Biochemist: The target is a DUF3783 domain-containing protein from Clostridium, possibly just one domain of it. Its sequence is: MLENDKMILIYGLNEQESNAFKKIASEYNLPKHKIIKNDMGKMTIRDILDGLNLEVFNVDLPEEKIILFNNFTDEQLKYTINLIRETFDFSPILAVITPTSIEWTFENLLEHLIEEREWFKKQKNK

The binder is an antibody Fv, numbered sequentially along each chain, which starts as: VH: QVELVQSGAEVKKPGESLKISCKGSGYFFEIYYVGWVRQAPGKGLEWMGIIDPGESGARYSPSFQGQVTISADKSISTAYLQWSSLKASDTAMYYCATFLMIDGAFGYWGQGTLVTVSS VL: DIALTQPASVSGSPGQSITISCTGTSSDVERYDGFSWYQQHPGKAPKLMIYDDSYRHSGVSNRFSGSKSGNTASLTISGLQAEDEADYYCSSFVFSLGRVVFGGGTKLTVL

The predicted pose of the binder on its target:
């Protein structure tokens, strides 16, 4: 169990999707959430969770939709993920923050998660 | 409580096909990869491959590429390991386990399925 | 060439500390993305003890600790007890190849 606040981190949602998420978060009393922007790519996940505002250059981040969960119980993960899937017709990358990943920059974590997905696309049986 | 329950022991002859299962409960089946690990009698652990049950994409160890098929059915929270033609050398214990790449580890393990292949 | 090498056996007396080593065969230390350690008693499934070099899995005694230096991981068991007698496997994830590697295993005997 990480010591940071229970939180949802969101990246890559457009304005309409972000507003819809804010609406269901309020309506269903979800834990607080933060929007990750392109200028946060060099921040560690820990710094983002702790609310630090570091000024960094915009980075050329991949266009992906990502939702990260910090300190959620299994029950809360089930509830929240089901609600997201019922609300939206897109399929975001969903991941939990771990003692390992909390120390990574968002840019590195995003790249890693995309690369995990790509590994399966490249491999064939035989 | 996270639990992986594997199908029962199998006794087979060379050349026969086999599909064994691994059913997950007590967690989000799609949030973890599922890996398959072989242990021949008296030998160590061998990684066979992993699957992303959400995308049904699989990745194999070079030693097992083309030798087995790993698949999943997320609607029933179940992963599978399948042979089209068993060999005597496939006699082993087979474990499924949850895997997170970021942690580089197999967190929760099934009880194992013993496969015996003899004429 | 991404093998992991462990000693075949180690032994210790109750109350002592022992260390099991796990060395990657590649000299590129960044190839091995985190080491994990598994305990396996006879007839049982492996149990995760340590992940990402040094994090204890839930419910694992603080007598178990992990560390890494270069491409060598170490599992240290302090206050050795009879129930610690088991086989121990290290494992690592090789990110660049998308592969998992297990060491050959170490049999721990408690004398």
């Amino acid at each position: 169990m990480l010591e940071n606040d229970k939180m949802i981190l969101i990246y890559g949602l457009n304005e309409q999707e972000s507003n819809a998420f804010k609406k269901i978060a309020s309506e269903y009393n979800l834990p607080k959430h933060k929007i990750i922007k392109n200028d946060m790519g060099k921040m560690t996940i820990r710094d983002i969770l702790d609310g630090l505002n570091l000024e960094v250059f915009n980075v050329d981040l991949p266009e992906e939709k990502i939702i990260l969960f910090n300190n959620f119980t299994d029950e809360q993960l089930k509830y929240t993920i089901n609600l997201i899937r019922e609300t939206f017709d897109f399929s975001p990358i969903l991941a939990v923050i771990t003692p390992t990943s909390i120390e990574w920059t968002f840019e590195n974590l995003l790249e890693h998660l995309i690369e995990e997905r790509e590994w399966f696309k490249k491999q064939k049986n035989k | 409580q996270v639990e992986l329950v594997q199908s029962g022991a199998e006794v087979k002859k060379p050349g026969e096909s086999l599909k064994i299962s691994c059913k997950g409960s007590g967690y989000f089946f799609e949030i973890y990869y599922v890996g398959w690990v072989r242990q021949a009698p008296g030998k160590g652990l061998e990684w066979m491959g992993i699957i992303d049950p959400g995308e049904s994409g699989a990745r194999y160890s070079p030693s097992f590429q083309g030798q087995v098929t790993i698949s999943a059915d997320k609607s029933i929270s179940t992963a599978y390991l399948q042979w089209s033609s068993l060999k005597a050398s496939d006699t082993a214990m087979y474990y499924c386990a949850t895997f997170l790449m970021i942690d580089g580890a197999f967190g929760y393990w099934g009880q194992g399925t013993l496969v015996t292949v003899s004429s | 060439d991404i093998a992991l090498t462990q000693p075949a056996s180690v032994s210790g007396s109750p109350g002592q500390s022992i260390t099991i080593s796990c060395t990657g065969t590649s000299s590129d230390v960044e190839r091995y993305d985190g080491f994990s350690w598994y305990q396996q008693h006879p007839g049982k499934a492996p149990k995760l003890m340590i992940y990402d070099d040094s994090y204890r899995h839930s419910g694992v005694s603080n007598r178990f600790s992990g560390s890494k230096s270069g491409n060598t991981a170490s599992l240290t068991i302090s206050g050795l007890q009879a129930e610690d007698e088991a086989d121990y496997y290290c494992s690592s994830f090789v990110f660049s190849l998308g592969r998992v590697v297990f060491g050959g295993g170490t049999k721990l005997t408690v004398l």

Where is the site?

Structural biologist: It is mostly helical, running from target D74 to R85 and from L109 to Q123, with a strand and a stretch around P99 between them. Every structure and every judgment about binding here comes from computation, not experiment.

Biochemist: What comes of heavy F to L at position 28 with light F to H at position 95?

Structural biologist: The pair is predicted to destabilize the complex. Neither this design nor the start can be placed reliably on the target, so contacts cannot explain it. The start remains the incumbent, our best so far.

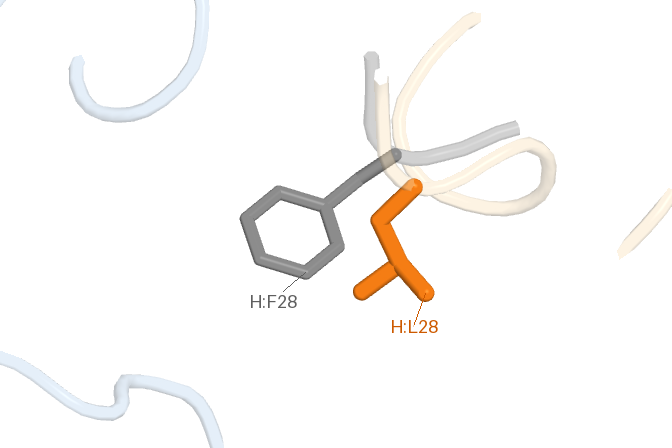
Heavy F to L at position 28, with the old binder laid onto the new pose, the old side chain gray, the new one orange, and no target residue (otherwise blue) near enough to draw. Here and below, any dashes link polar atoms that lie close in one sampled model; a bond that most other predictions lack is treated as absent in the text.

Biochemist: And heavy I to T at position 102 with light F to K at position 95?

Structural biologist: The modelled interface deteriorates. Both third loops trade a hydrophobic side chain for a polar one, but the pose is still uncertain and neither replacement can be singled out.

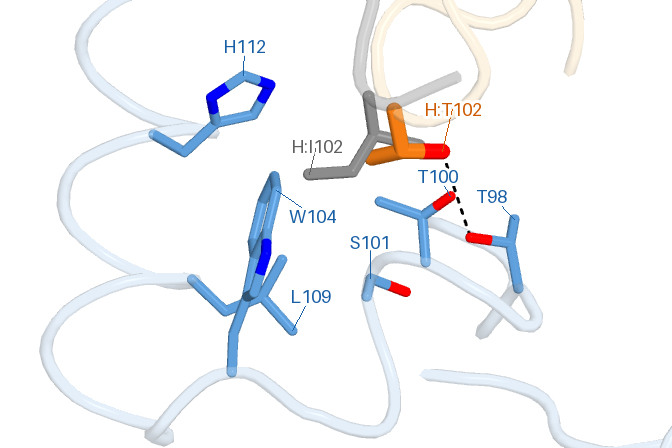
Heavy I to T at position 102, with target S101, W104 and L109.

Biochemist: What about heavy F to W at position 28 alone?

Structural biologist: It is predicted to destabilize the complex. CDR-H1 gets a larger ring, but there is no dependable pose to show why that hurts.

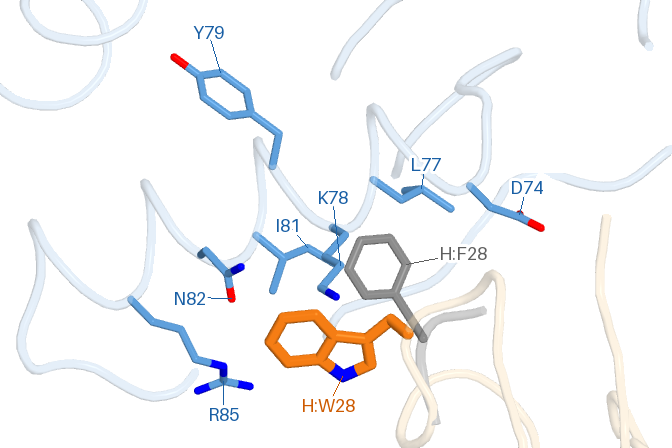
Heavy F to W at position 28, with target K78, I81 and R85.

Biochemist: Heavy G to I at position 57 with light G to F at position 98?

Structural biologist: The modelled interface deteriorates, and the placement remains unresolved. Replacing glycines with bulky residues may restrict CDR-H2 or CDR-L3, though that is conjecture.

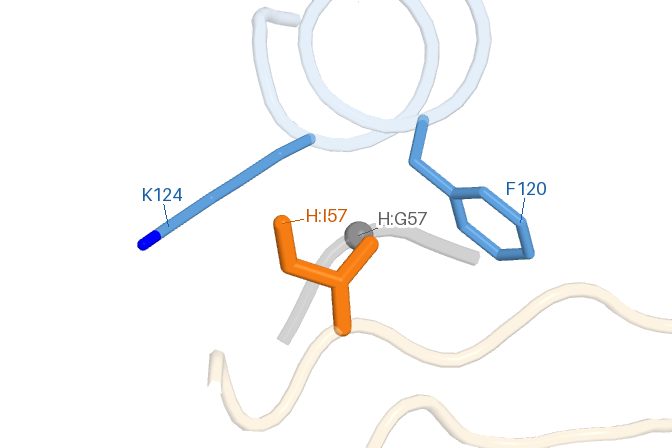
Heavy G to I at position 57, with target F120 and K124.

Biochemist: How does heavy V to L at position 34 fare?

Structural biologist: It is predicted to stabilize the complex, and this design becomes the incumbent. A credible pose emerges, yet heavy L34 makes no consistent contact with the target. The longer side chain may support CDR-H1 from within the antibody.

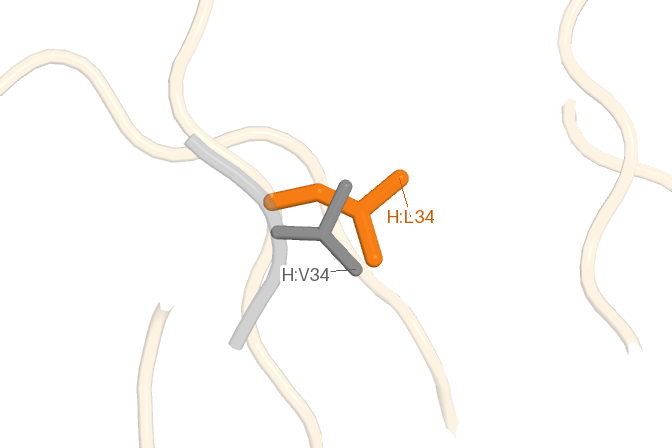
Heavy V to L at position 34, with no target residue near enough to draw.

Biochemist: Then heavy I to V at position 31 with light F to K at position 95?

Structural biologist: The modelled interface deteriorates sharply. In the incumbent, heavy I31 rests against target L77, L94 and A95, while light F95 lies against target H112, E115 and W119. With the replacements, no reliable pose remains. Shortening one hydrophobic side chain and putting a charge in place of the other could weaken both patches, in unknown shares.

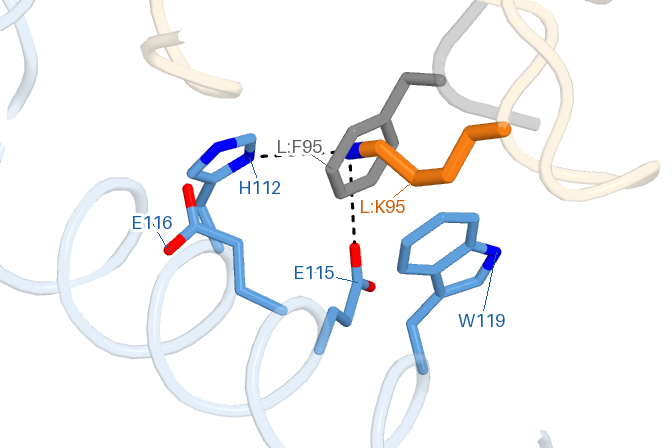
Light F to K at position 95, with target H112, E115, E116 and W119.

Biochemist: What does heavy R to N at position 59 do?

Structural biologist: This CDR-H2 replacement is predicted to destabilize the complex. Either residue touches target W119, F120 and Q123, so the local contacts offer little explanation. Elsewhere, heavy Y32 gains target V96 and heavy I31 loses target L77, suggesting a shift in how the binder sits.

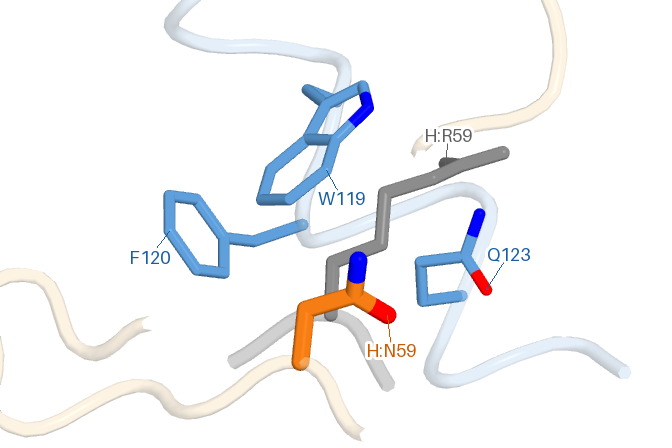
Heavy R to N at position 59, with target W119, F120 and Q123.

Biochemist: And heavy I to V at position 102 with light V to F at position 94?

Structural biologist: The modelled interface improves greatly, and both replacements enter the incumbent. Heavy I102 touches target T100, S101, W104, L109 and H112, whereas valine keeps only S101 and W104. Light position 94 has no lasting target contact before or after. Elsewhere, backbone hydrogen bonds appear from heavy Y60 to target Q123 and from light F95 to target W119, and heavy Q65 meets target Q123. The binder may settle better against that helix, but neither replacement can take the credit alone.

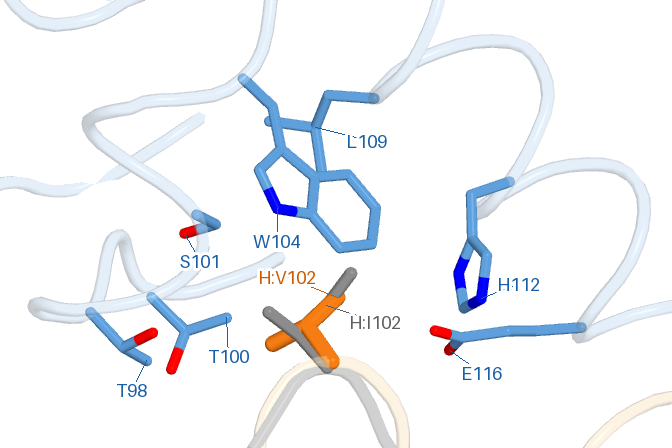
Heavy I to V at position 102, with target T100, S101, W104, L109 and H112.

Biochemist: What about light Y to I at position 55?

Structural biologist: It is predicted to stabilize the complex and is carried forward. The CDR-L2 tyrosine touches target P99, while isoleucine reaches both P99 and T100. A compact, branched side chain probably fits this surface more closely.

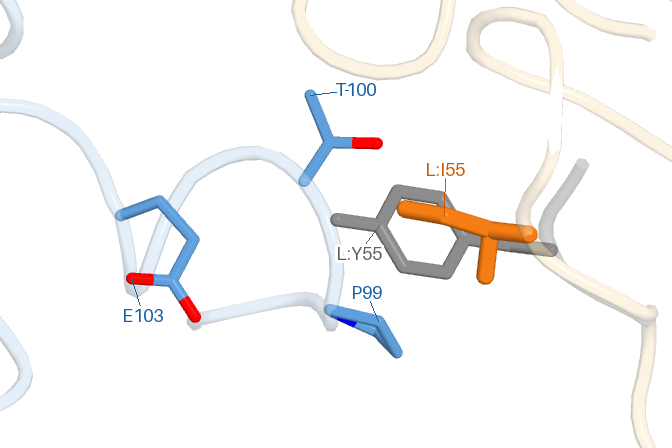
Light Y to I at position 55, with target P99, T100 and E103.

Biochemist: Heavy G to E at position 57?

Structural biologist: The modelled interface is essentially unchanged, so the incumbent stays. Glycine only grazes target F120, and glutamate leans against it without evident benefit.

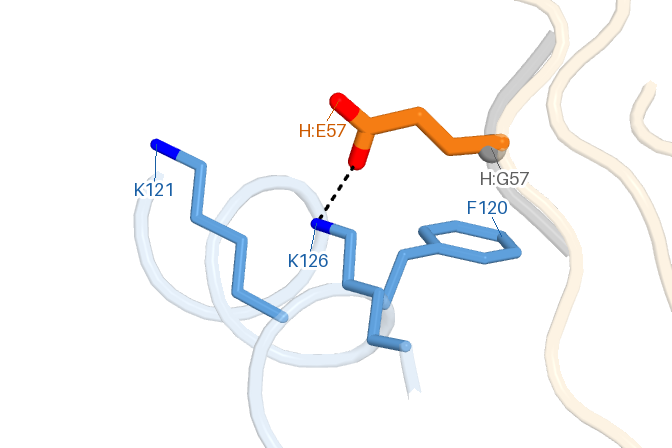
Heavy G to E at position 57, with target F120, K121 and K126.

Biochemist: How about heavy Y to W at position 27 with heavy F to M at position 28?

Structural biologist: Predicted stability is about level, and neither is kept. Heavy Y27 touches target D74, and tryptophan adds L77, K78 and I81. Methionine, however, gives up the contacts of heavy F28 with target K78, I81 and R85. Heavy E30 gains packing against target I81 and R85, and heavy I31 exchanges target L77 for F69. The gains and losses plausibly cancel.

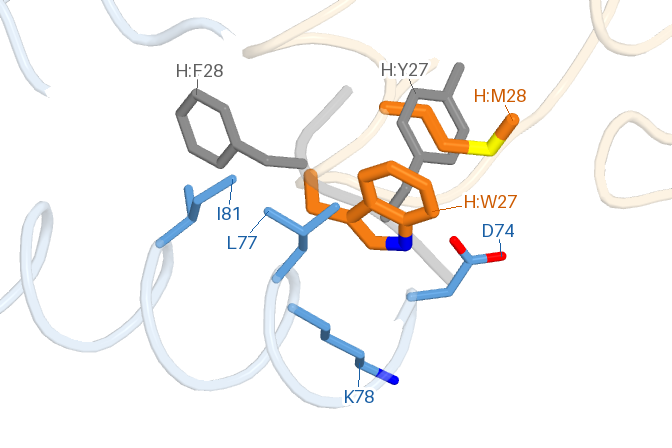
Heavy Y to W at position 27 and F to M at position 28, with the old binder laid onto the new pose, beside target D74, L77, K78 and I81.

Biochemist: And heavy I to M at position 50?

Structural biologist: The modelled interface holds steady, leaving the incumbent in place. Both side chains sit against target W119 and F120, and heavy W47 now touches W119 too. This CDR-H2 position seems to accept either hydrophobic residue.

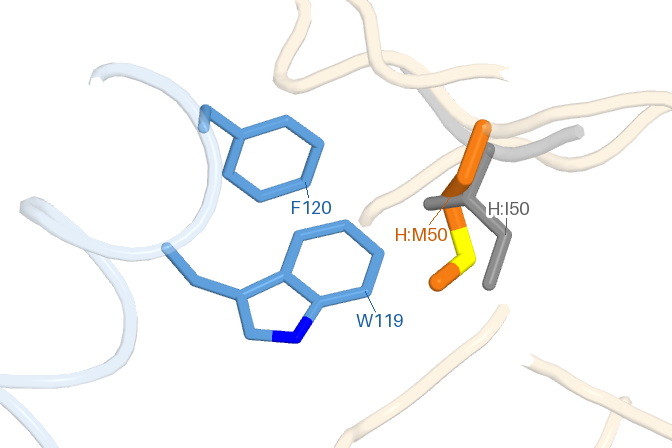
Heavy I to M at position 50, with target W119 and F120.

Biochemist: What follows from light F to I at position 94 with light F to L at position 95?

Structural biologist: Together they are predicted to destabilize the complex. Light position 94 still lacks a steady contact. Leucine at 95 retains target H112, E115 and W119 but loses E116 and the backbone hydrogen bond to W119, while heavy R59 loses target K122. An aromatic ring may fill this patch better, although position 94 could matter through loop shape.

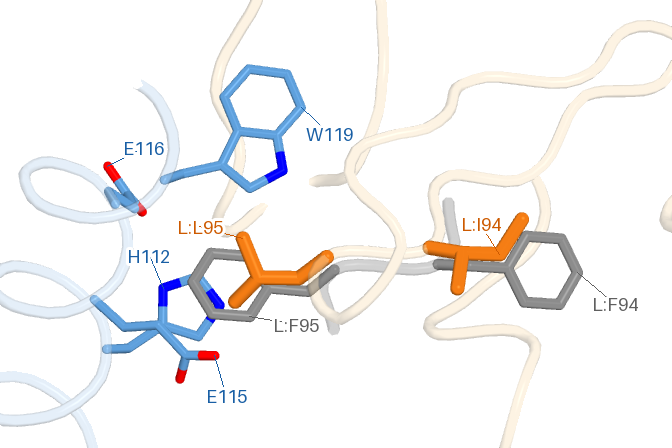
Light F to L at position 95 and F to I at position 94, with target H112, E115, E116 and W119.

Biochemist: Heavy R to L at position 59 with light G to E at position 98?

Structural biologist: The modelled interface deteriorates markedly. Leucine loses the arginine's hydrogen bond to the backbone of target W119 and trades target K122 for F120. The backbone hydrogen bonds of heavy Y60 and light F95 also vanish. Light E98 touches and hydrogen bonds to target W119, which glycine merely brushes, and heavy E55 gains a salt bridge with target K124. These apparently cannot make up for the lost network.

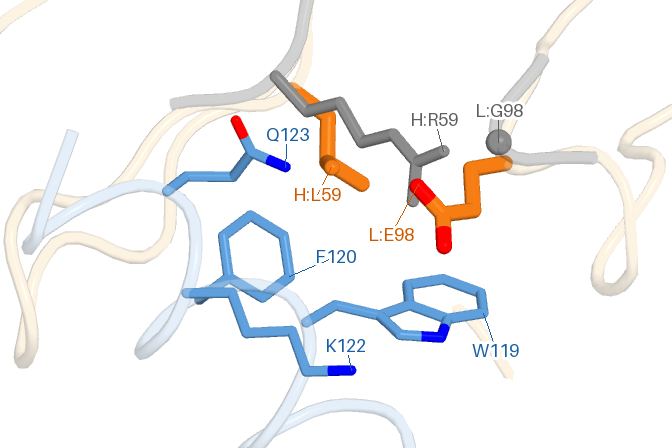
Heavy R to L at position 59 and light G to E at position 98, with target W119, F120, K122 and Q123.

Biochemist: What about heavy I to Y at position 51?

Structural biologist: It is predicted to destabilize the complex severely. Either residue only skims target F120. Heavy E55 gains target R117, but heavy I31 loses target L77 and heavy R59 loses target K122. I infer that the bulky ring disturbs packing beneath CDR-H2.

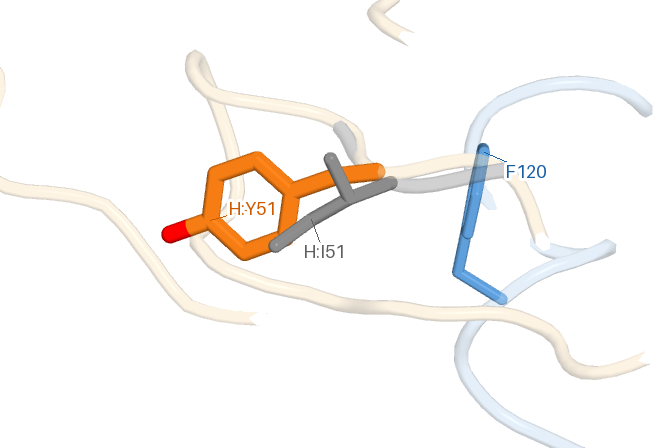
Heavy I to Y at position 51, with target F120.

Biochemist: And heavy V to Q at position 102 with heavy D to H at position 103?

Structural biologist: The modelled interface deteriorates steeply. In the incumbent, heavy V102 nestles against target S101 and W104, and heavy D103 hydrogen bonds to target T98 and T100. The new design has no trustworthy pose. The larger side chains may spoil the fit of CDR-H3, but their effects cannot be separated.

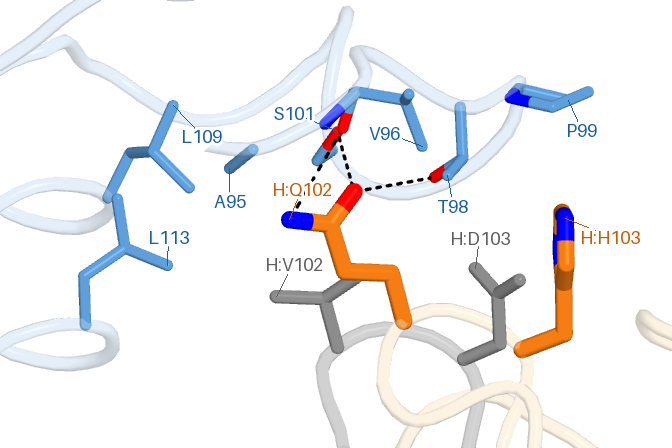
Heavy V to Q at position 102 and D to H at position 103, with target V96, T98, P99 and S101.

Biochemist: Which design is best overall?

Structural biologist: The one carrying heavy V to L at position 34, heavy I to V at position 102, light V to F at position 94 and light Y to I at position 55. Its modelled interface improves greatly on the start and is confidently placed. Its sequence is: VH: QVELVQSGAEVKKPGESLKISCKGSGYFFEIYYLGWVRQAPGKGLEWMGIIDPGESGARYSPSFQGQVTISADKSISTAYLQWSSLKASDTAMYYCATFLMVDGAFGYWGQGTLVTVSS VL: DIALTQPASVSGSPGQSITISCTGTSSDVERYDGFSWYQQHPGKAPKLMIYDDSIRHSGVSNRFSGSKSGNTASLTISGLQAEDEADYYCSSFFFSLGRVVFGGGTKLTVL

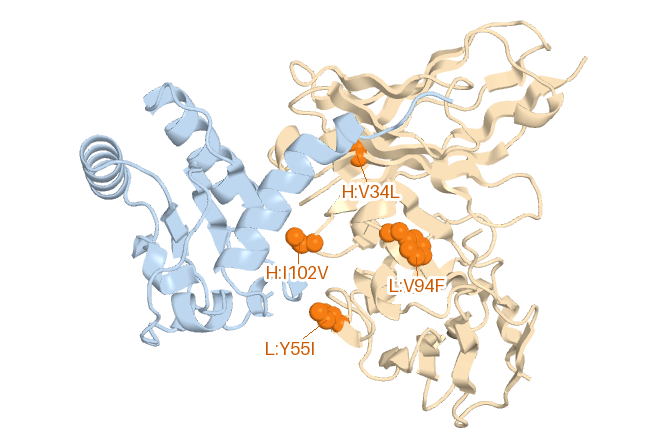
The whole final complex, with the target pale blue, the binder pale orange and side chains that differ from the start as orange spheres.

Biochemist: So what does this target want from a binder?

Structural biologist: The predictions favor hydrophobic and aromatic side chains around target W119 and F120, supplied by heavy Y33, I50 and M101 and light F93 and F95. Heavy R59, Y60 and Q65 add hydrogen bonds from target W119 to K124.

Along target T98 to W104, they favor compact residues: valine at heavy 102, a hydrogen-bonding aspartate at heavy 103 and isoleucine at light 55. The target helix from D74 to R85 takes aromatic and aliphatic packing from heavy Y27, F28 and I31, plus a salt bridge from heavy E30. Away from direct contact, leucine is favored at heavy 34, while phenylalanine at light 94 has support only from paired replacements.

They disfavor tyrosine at heavy 51 and giving up arginine at heavy 59. With less certainty, because the replacements come in pairs, they also disfavor polar residues at heavy 102 and the loss of heavy D103, light F95 or light G98. Extra contact alone, as at heavy 57, brings no predicted gain.